# Antibody variants against a Sphingomonadales DUF1330 domain-containing protein

Target sequence: MAAYFIASVTSHDDGWVADYQANVPPMVARFGGELICRSNQFERFEGEGAAPHYTVIIRFPAMADVQAFMACPDYAPFKVARIAGATSDIFAVAD

Starting Fv, with its heavy chain (HC) and light chain (LC) each numbered sequentially: VH: QVQLVESGGGLVKPGGSLRLSCAASGFTFSKNPVNWVRQAPGKGLEWVGRIIRVAKSVTTDHAAPVKGRFAISRDDSENTLYLQMNSLKTEDTAVYYCTTPIVVRHSGLFYLFPVWGQGTMVTVSS VL: DIQMTQSPSSLSASVGDRVTITCRAGQSVDIDVNWYQQKPGKAPKLLIYAADELDSGVPSRFSGSGSGTDFTLTISSLQREDFATYYCQQYWAFWSFGGGTKVEIK

Structure prediction before any mutation:
């Protein structure tokens, strides 16, 4: 069944963004991912932590597709660049 | 003040070669993806290819009709992008534009704002 | 590759008419859509970026709307200088353009 990839990002050095935006969406599409939401409208109802700058939700056909995307060697350099320039909280949930 | 200026267009016979240049000012190609887009006379806009940075190296992608015939490269010391066009066909006749997305942050989100050159004409005919 | 289906391919309208042009993406592109105006012999001119943000110096009669898969460019009161071809473009995954809409003034 579907899996939902959820990434909350706060960027403190935007130098990673141009290359990431140019390369990563085609990789997401390659593994069947479809953008559901990209929003800066964050509201915390319970729990702690600062609001992220934005959150992305991507639906994949299955959790295995999320795992394949995250492990893809082509993604690694963009992941490294994002981690260097941003603080991220990324997880996925199966439907 | 980001500006892009294409040059090197002209008349060439089928099977010939031509190299286009795109000179940039106000930003650095080495840190930004750059695209080539073309428009045949009386037709719509068509993406040709791009050059991007992946880690410490450079990667190019090309549209299927030009794959294997066109090559994109850059000279970071001159802040100039090139499109090498080989084995040209009459259907390659078009105005060629270079264009780059500039990242614009608006309300915490990132948007890609395109900057376009004015274009250079390539005519492939006998 | 994300297809952008633009309609209509052409239209005729009178000065003062409200004109709408639509693009449908083959999958969600969120708000990563630009709209361009192009007059014969000229480079494309950006009108709208990020689906609904008006570029500097573009007359306020132009507006964009939409998110996800369905996008609209609207000219609220067509003027003689608006005779042109209009293109949508997605930049979510690679780049692709709509087929264009030629606007002719009656």
């Amino acid at each position: 069944m579907a899996a939902y990839f959820i990434a909350s990002v706060t960027s403190h050095d935007d130098g990673w963004v141009a290359d990431y935006q140019a390369n990563v969406p085609p990789m997401v599409a390659r593994f069947g991912g479809e953008l559901i939401c990209r929003s800066n409208q964050f509201e915390r109802f319970e729990g702690e932590g600062a609001a992220p700058h934005y959150t992305v939700i991507i639906r994949f056909p299955a959790m295995a597709d999320v795992q394949a995307f995250m492990a893809c060697p082509d993604y690694a350099p963009f992941k490294v660049a994002r981690i260097a320039g941003a603080t991220s909280d990324i997880f996925a949930v199966a439907d | 003040q980001v500006q892009l200026v294409e040059s090197g267009g002209g008349l060439v016979k089928p099977g010939g070669s031509l190299r286009l240049s795109c000179a940039a000012s106000g930003f650095t190609f080495s840190k930004n993806p750059v695209n080539w887009v073309r428009q045949a006379p009386g037709k719509g806009l068509e993406w040709v290819g791009r050059i991007i940075r992946v880690a410490k190296s450079v990667t190019t992608d090309h549209a299927a009709p030009v794959k294997g015939r066109f090559a994109i490269s850059r000279d970071d010391s001159e802040n100039t992008l090139y499109l090498q066009m080989n084995s040209l066909k009459t259907e390659d006749t078009a105005v060629y534009y270079c264009t780059t997305p500039i990242v614009v942050r608006h309300s915490g989100l990132f948007y890609l704002f395109p900057v376009w050159g004015q274009g250079t004409m390539v005519t492939v005919s006998s | 590759d994300i297809q952008m289906t633009q309609s209509p391919s052409s239209l005729s309208a009178s000065v003062g008419d409200r004109v709408t042009i639509t693009c449908r993406a083959g999958q969600s592109v969120d708000i990563d859509v630009n709209w361009y105006q192009q007059k014969p012999g000229k480079a494309p001119k950006l009108l709208i970026y990020a689906a609904d943000e008006l570029d500097s110096g573009v007359p306020s009669r132009f507006s964009g709307s939409g998110s996800g898969t369905d996008f609209t460019l609207t000219i609220s009161s067509l003027q003689r200088e608006d005779f042109a071809t209009y293109y949508c473009q997605q930049y979510w995954a690679f780049w692709s353009f709509g087929g264009g809409t030629k606007v002719e003034i009656k």

All structures and binding outcomes described here were predicted by computation, and none was measured in an experiment.

## 1. HC S107H + HC L109S

The variant HC S107H + HC L109S ranked about level with the starting design, which remained the reference. In CDR-H3, HC Ser107 had made a backbone hydrogen bond to target Asn40, whereas histidine only grazed that residue. HC Leu109 had packed against target Arg38, Asn40 and Tyr54, and serine replaced this with a hydrogen bond to Asn40. The new bond may have offset some of the lost packing.

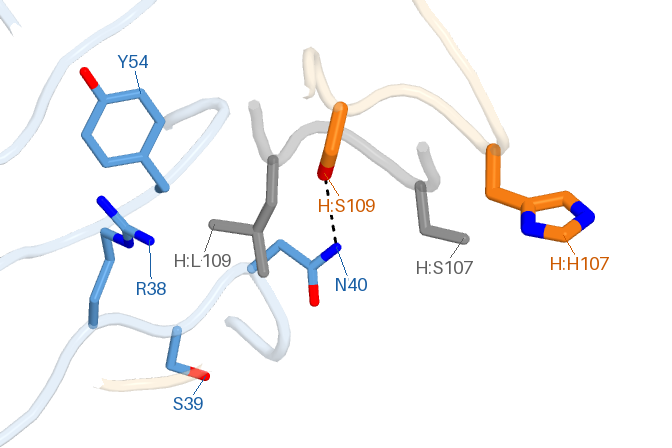
HC L109S + HC S107H beside target Arg38, Ser39, Asn40 and Tyr54, with old side chains in gray, new ones in orange and target residues in blue. Dashes in these pictures mark polar contacts in a single prediction; only those that persist from model to model count as bonds in the text.

## 2. HC S107G

HC S107G was predicted to be tolerated, without a gain, and was not carried forward. Glycine kept the backbone hydrogen bond to target Asn40. Such a bond needs no side chain, which probably explains why the serine was dispensable.

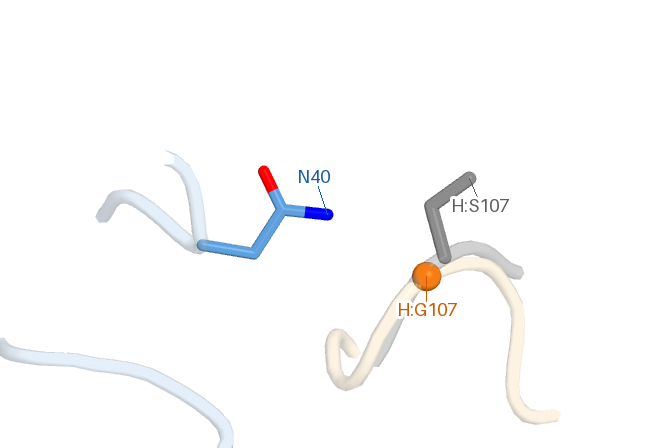
HC S107G beside target Asn40.

## 3. HC R50K

With HC R50K, predicted binding hardly changed, so the reference stood. HC Arg50 in CDR-H2 had formed hydrogen bonds to target Asn23 and the backbone of target Ala22. Lysine, also a long, positively charged donor, reproduced these interactions.

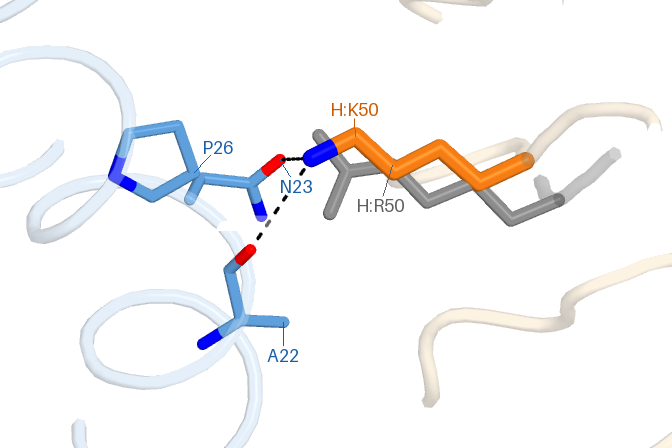
HC R50K near target Ala22, Asn23 and Pro26.

## 4. HC L109D + LC S28F

HC L109D + LC S28F ranked worse and was dropped. The complex could not be modelled with confidence, leaving the new contacts unknown. Aspartate put a charge where HC Leu109 had packed on target Arg38, Asn40 and Tyr54, while phenylalanine removed the hydroxyl of LC Ser28, a CDR-L1 residue that had bonded to the backbone of target Leu35. Either could have been responsible.

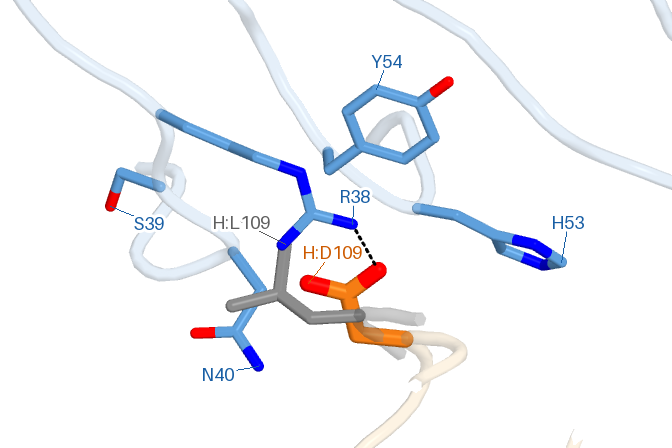
HC L109D among target Arg38, Ser39, Asn40, His53 and Tyr54.

## 5. HC V103L + HC R105K

The pair HC V103L + HC R105K left the ranking essentially unchanged and was not retained. HC Val103 had packed on target Val17 and Ala18, but leucine kept only Val17. HC Arg105 had formed a salt bridge with target Asp14 and a hydrogen bond to target His53, whereas lysine merely brushed Asp14. The contacts did not explain why these losses cost so little.

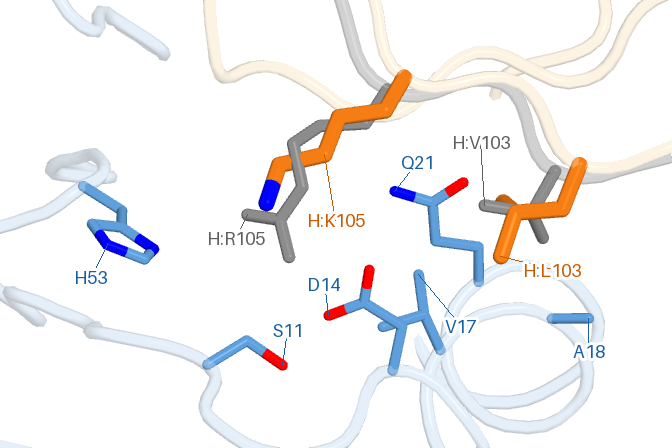
HC V103L + HC R105K near target Asp14, Val17, Ala18 and His53.

## 6. HC R53T + HC F110Y

Combining HC R53T + HC F110Y was predicted to be neutral, and the reference stayed. Threonine gave up the salt bridge between HC Arg53 and target Asp19. HC Phe110 had rested against target Ser11, Asp14, Val17 and Tyr54. Tyrosine kept all but Ser11, added a hydrogen bond to Asp14 and bonded through its backbone to target Gln21, so gains and losses may have balanced.

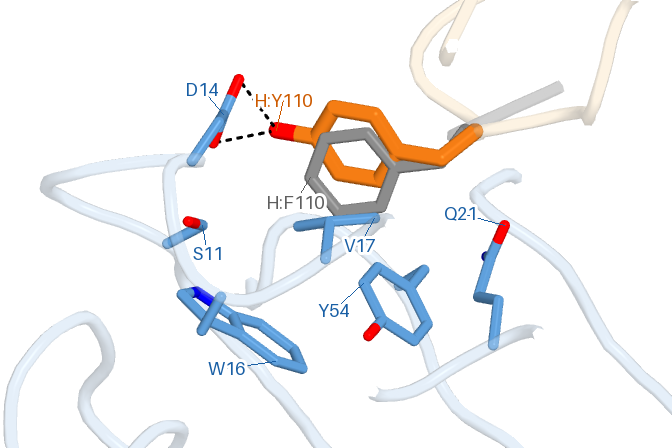
HC F110Y among target Ser11, Asp14, Trp16, Val17, Gln21 and Tyr54.

## 7. HC P33S + LC S28W

HC P33S + LC S28W was predicted to diminish binding and was set aside. No reliable binding pose emerged. HC Pro33 in CDR-H1 had packed on Ala18 and Ala22 of a target helix, a small nonpolar surface that serine might suit less well. Tryptophan again put a bulky ring in place of LC Ser28, but the pairing prevented assigning blame.

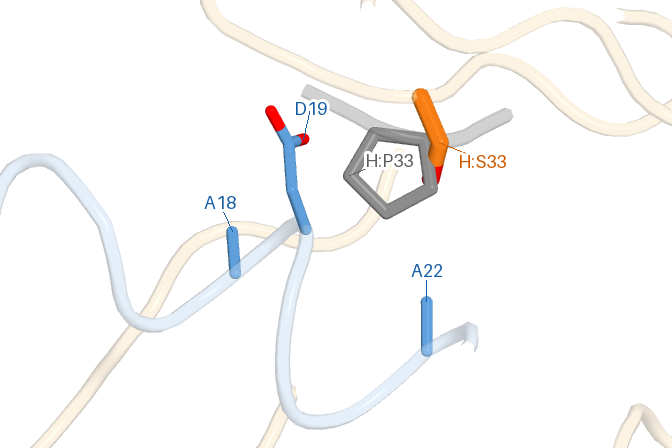
HC P33S near target Ala18, Asp19 and Ala22.

## 8. HC R50T + HC L112I

HC R50T + HC L112I ranked alongside the reference and did not replace it. The shorter threonine lost the hydrogen bonds from HC Arg50 to target Ala22 and Asn23, and isoleucine only skimmed target Gln21, where HC Leu112 had packed. The salt bridge from HC Arg53 to target Asp19 also disappeared. None of these interactions seemed essential in this background.

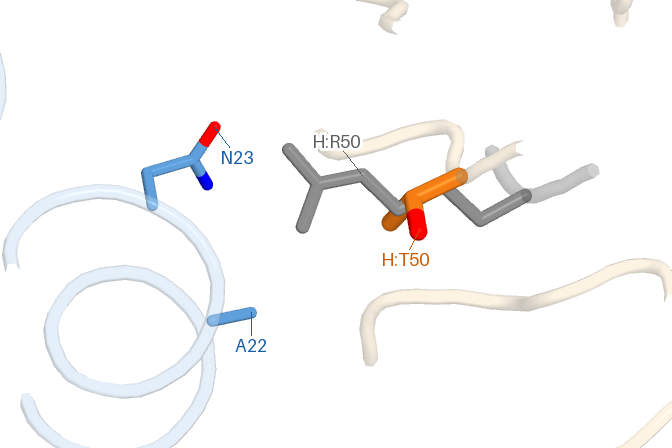
HC R50T near target Ala22 and Asn23.

## 9. HC P33R + LC A93N

The variant HC P33R + LC A93N was predicted to bind more weakly and was discarded. Its placement on the target was too uncertain to read contacts from. HC Pro33 had faced target Ala18 and Ala22, and LC Ala93 in CDR-L3 had faced target Pro25 and Pro26. Both substitutions brought larger, polar groups to nonpolar patches, a plausible mismatch at either site.

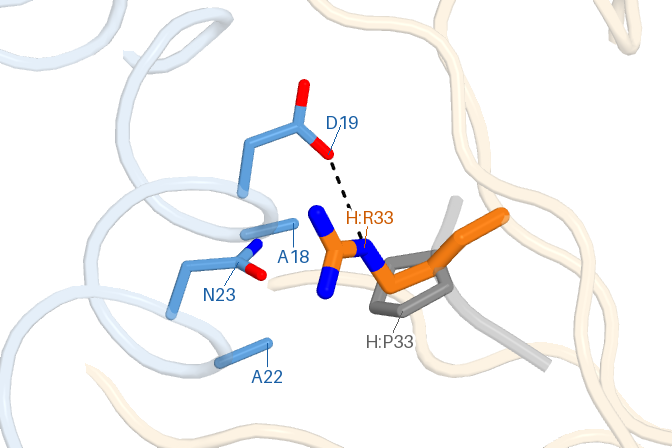
HC P33R near target Ala18, Asp19, Ala22 and Asn23.

## 10. HC F110Y + LC S28R

For HC F110Y + LC S28R, the predicted effect was negligible, and neither substitution was kept. HC Tyr110 again formed a hydrogen bond to target Asp14, this time packing on Asp14, Val17 and Gln21. LC Arg28 bonded to the backbone of target Ile36, where serine had used Leu35. Size alone therefore did not rule out a residue at LC position 28, perhaps because a flexible donor could still reach the target strand.

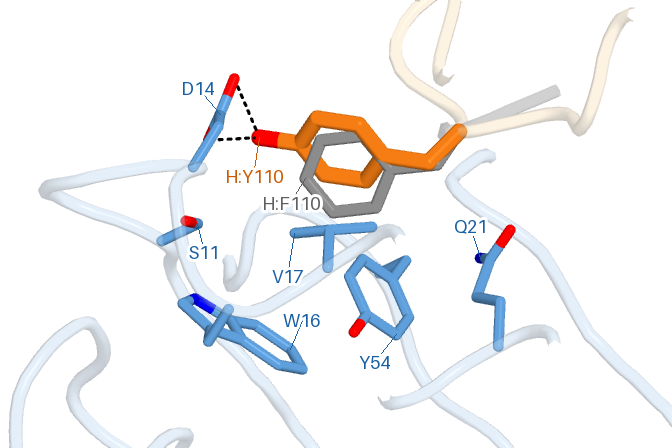
HC F110Y with target Asp14, Val17, Gln21 and Tyr54.

## 11. LC D32S

LC D32S ranked much like the reference, which was retained. Serine lost the salt bridge from LC Asp32 to target Arg38 and found no lasting partner. Meanwhile, HC Phe110 gained packing on target Trp16 and a backbone hydrogen bond to Arg38. These may have compensated, or the salt bridge may have been worth little.

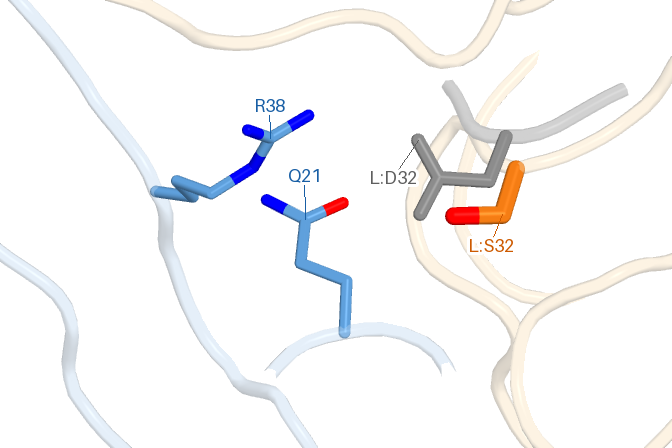
LC D32S near target Gln21 and Arg38.

## 12. HC I52T + LC D30S

HC I52T + LC D30S was predicted to boost binding greatly and became the new reference. HC Ile52 had simply packed on target Asn23, while threonine kept that packing and added a hydrogen bond, a natural match for an amide. LC Asp30 had packed on target Leu35 and Arg38 and formed a salt bridge with the latter, whereas serine touched them only lightly. Removing a charge beside the nonpolar Leu35 may have helped, but the contributions of the two substitutions could not be separated.

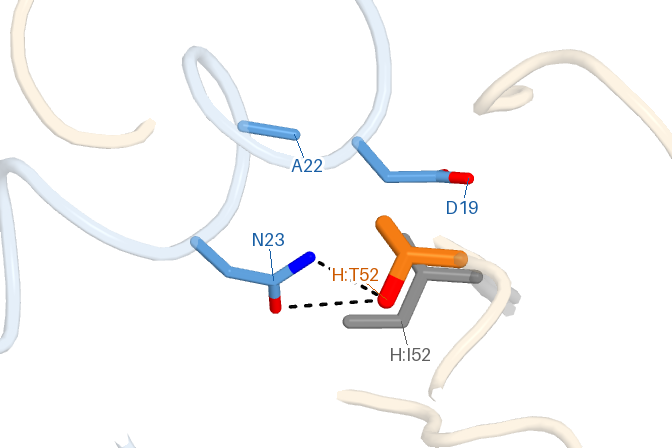
HC I52T near target Asp19, Ala22 and Asn23.

## 13. HC S107F + LC F94E

Against the new reference, HC S107F + LC F94E ranked far worse and was rejected. HC Phe107 preserved the backbone hydrogen bond to target Asn40. Glutamate, however, lost the packing of LC Phe94 on target Pro26, and neighboring LC Ala93 lost target Pro25. Since HC position 107 had accepted other residues, the likelier cause was exchanging an aromatic ring for a charge beside these prolines.

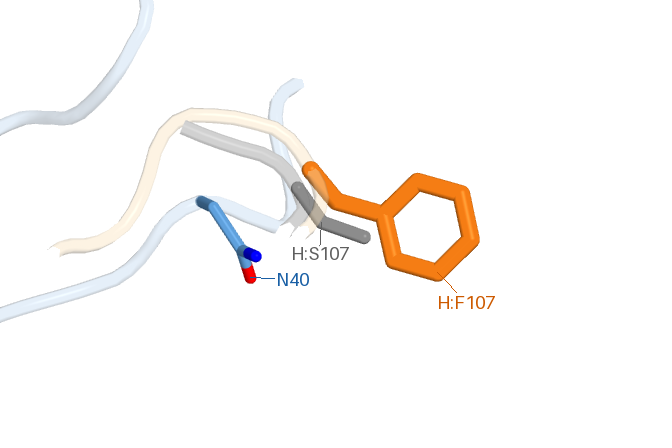
HC S107F beside target Asn40.

## 14. LC S30R + LC D32N

The substitutions LC S30R + LC D32N were predicted to be highly damaging together and went no further. LC Arg30 packed on target Leu35 more than serine had, but LC Asn32 lost the aspartate's salt bridge to target Arg38, and LC Ala93 slipped off target Pro25. Losing that bridge had been tolerated in variant 11. One possible explanation was that adding a positive charge while removing a negative one made CDR-L1 repel Arg38.

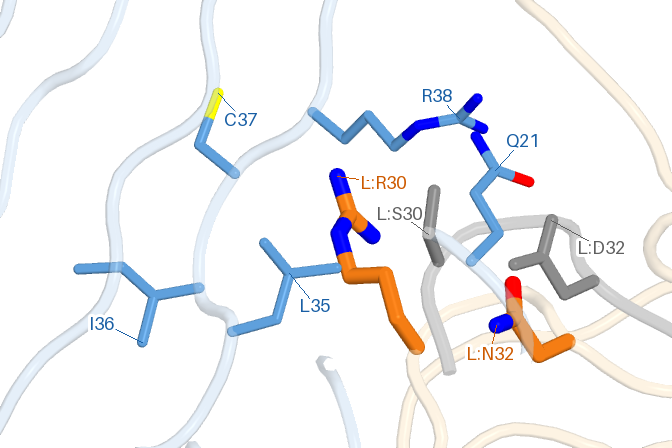
LC S30R + LC D32N near target Leu35, Ile36, Cys37 and Arg38.

## 15. LC A93V

On its own, LC A93V was predicted to be advantageous, and this variant became the reference. Valine kept the alanine's packing on target Pro25 and Pro26 and extended it to target Ala29. Its extra methyl groups probably covered this nonpolar helix surface more fully. Elsewhere, LC Ser28 gained packing and a backbone hydrogen bond with target Glu34, and HC Leu109 reached target Ser39, although HC Thr52 stopped packing on target Asn23.

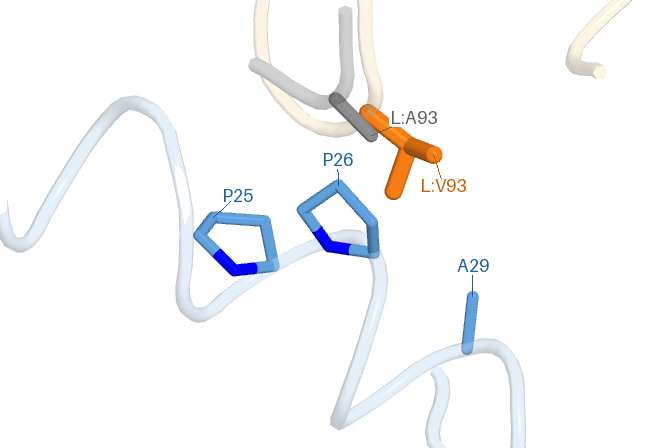
LC A93V beside target Pro25, Pro26 and Ala29.

## 16. HC R53T + LC V29I

HC R53T + LC V29I made no appreciable difference to the ranking and was not adopted. In the reference, HC Arg53 made a backbone hydrogen bond to target Asn23, while threonine bonded to target Asp19 instead. LC Ile29, like the valine before it, had only marginal contact with target Leu35. Trading one polar contact for another apparently offered little.

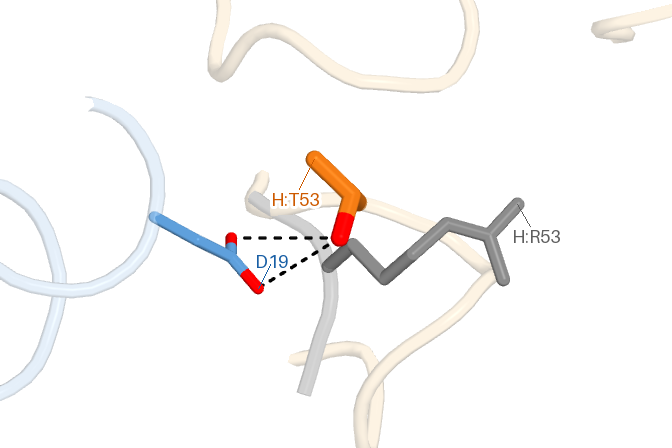
HC R53T beside target Asp19.

## 17. HC V54F + HC L112F

The variant HC V54F + HC L112F was predicted to bind more tightly and took over as the reference. HC Val54 had packed only on target Phe78, whereas phenylalanine also reached target Asn23, Met27 and Asp74. HC Leu112 had scarcely met target Gln21, but its replacement packed on both Gln21 and target Val17. The larger rings plausibly filled unused space against the helices, outweighing the loss of the hydrogen bond from HC Thr52 to target Asn23. Neither was tested alone.

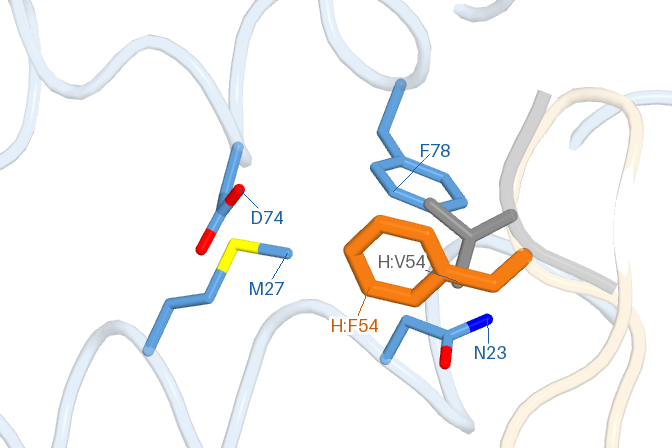
HC V54F among target Asn23, Met27, Asp74 and Phe78.

## 18. HC R105K + LC V93A

With HC R105K + LC V93A, the design ranked far worse, and the reference was kept. HC Lys105 maintained the salt bridge with target Asp14 but lost the arginine's hydrogen bond to target His53. LC Ala93 held only target Pro25, giving up Pro26 and Ala29, and LC Ser28 lost target Glu34. Undoing the substitution from variant 15 probably mattered, though the lysine, tolerated in variant 5, may also have contributed here.

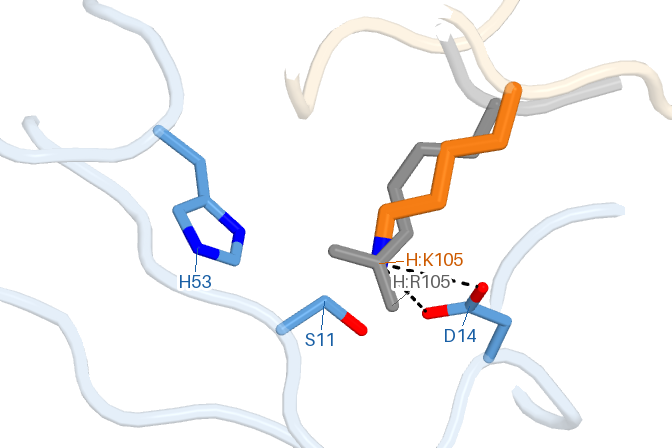
HC R105K near target Ser11, Asp14 and His53.

## What the target wants from a binder

The best design overall was variant 17, carrying HC I52T + HC V54F + HC L112F + LC D30S + LC A93V. It ranked far better than the start, and its interface was modelled with confidence.

Final sequences: VH: QVQLVESGGGLVKPGGSLRLSCAASGFTFSKNPVNWVRQAPGKGLEWVGRITRFAKSVTTDHAAPVKGRFAISRDDSENTLYLQMNSLKTEDTAVYYCTTPIVVRHSGLFYFFPVWGQGTMVTVSS VL: DIQMTQSPSSLSASVGDRVTITCRAGQSVSIDVNWYQQKPGKAPKLLIYAADELDSGVPSRFSGSGSGTDFTLTISSLQREDFATYYCQQYWVFWSFGGGTKVEIK

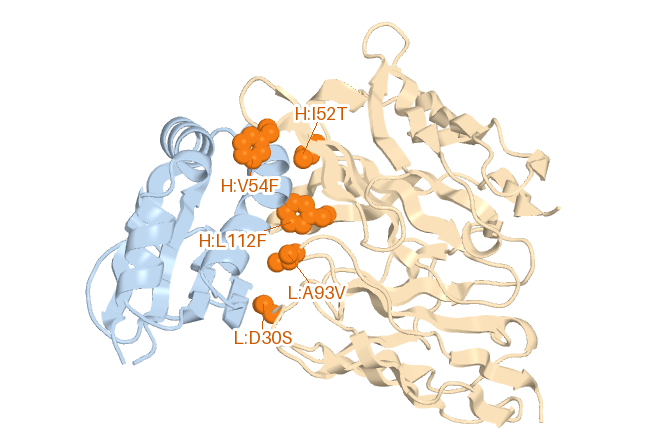
The whole final complex, with the target in pale blue, the binder in pale orange and side chains that differ from the start as orange spheres.

The predictions favored fuller nonpolar packing on the target's helices. The clearest case was valine at LC position 93, against target Pro25, Pro26 and Ala29, flanked by aromatic LC Trp92 and Phe94. Phenylalanines were favored as a pair at HC position 54, against target Met27 and Phe78, and HC position 112, against target Val17 and Gln21. HC position 110 accepted either phenylalanine or tyrosine near target Asp14 and Val17.

Small hydroxyl side chains were favored jointly at HC position 52 and LC position 30. In the final model, HC Thr52 had no steady contact, but LC Ser30 packed on target Leu35 and Cys37 and bonded to the backbone of Arg38. Salt bridges joined HC Arg53 to target Asp19, HC Arg105 to target Asp14 and LC Asp32 to target Arg38, although each had been lost in some variant without penalty. HC positions 50 and 107 were also permissive.

The predictions argued against replacing HC Pro33, putting polar or charged residues at LC positions 93 and 94, or making CDR-L1 more positive next to target Arg38. Aromatic rings at LC position 28 and aspartate at HC position 109 were suspect too. All these cautions came from paired substitutions, so each remains an inference.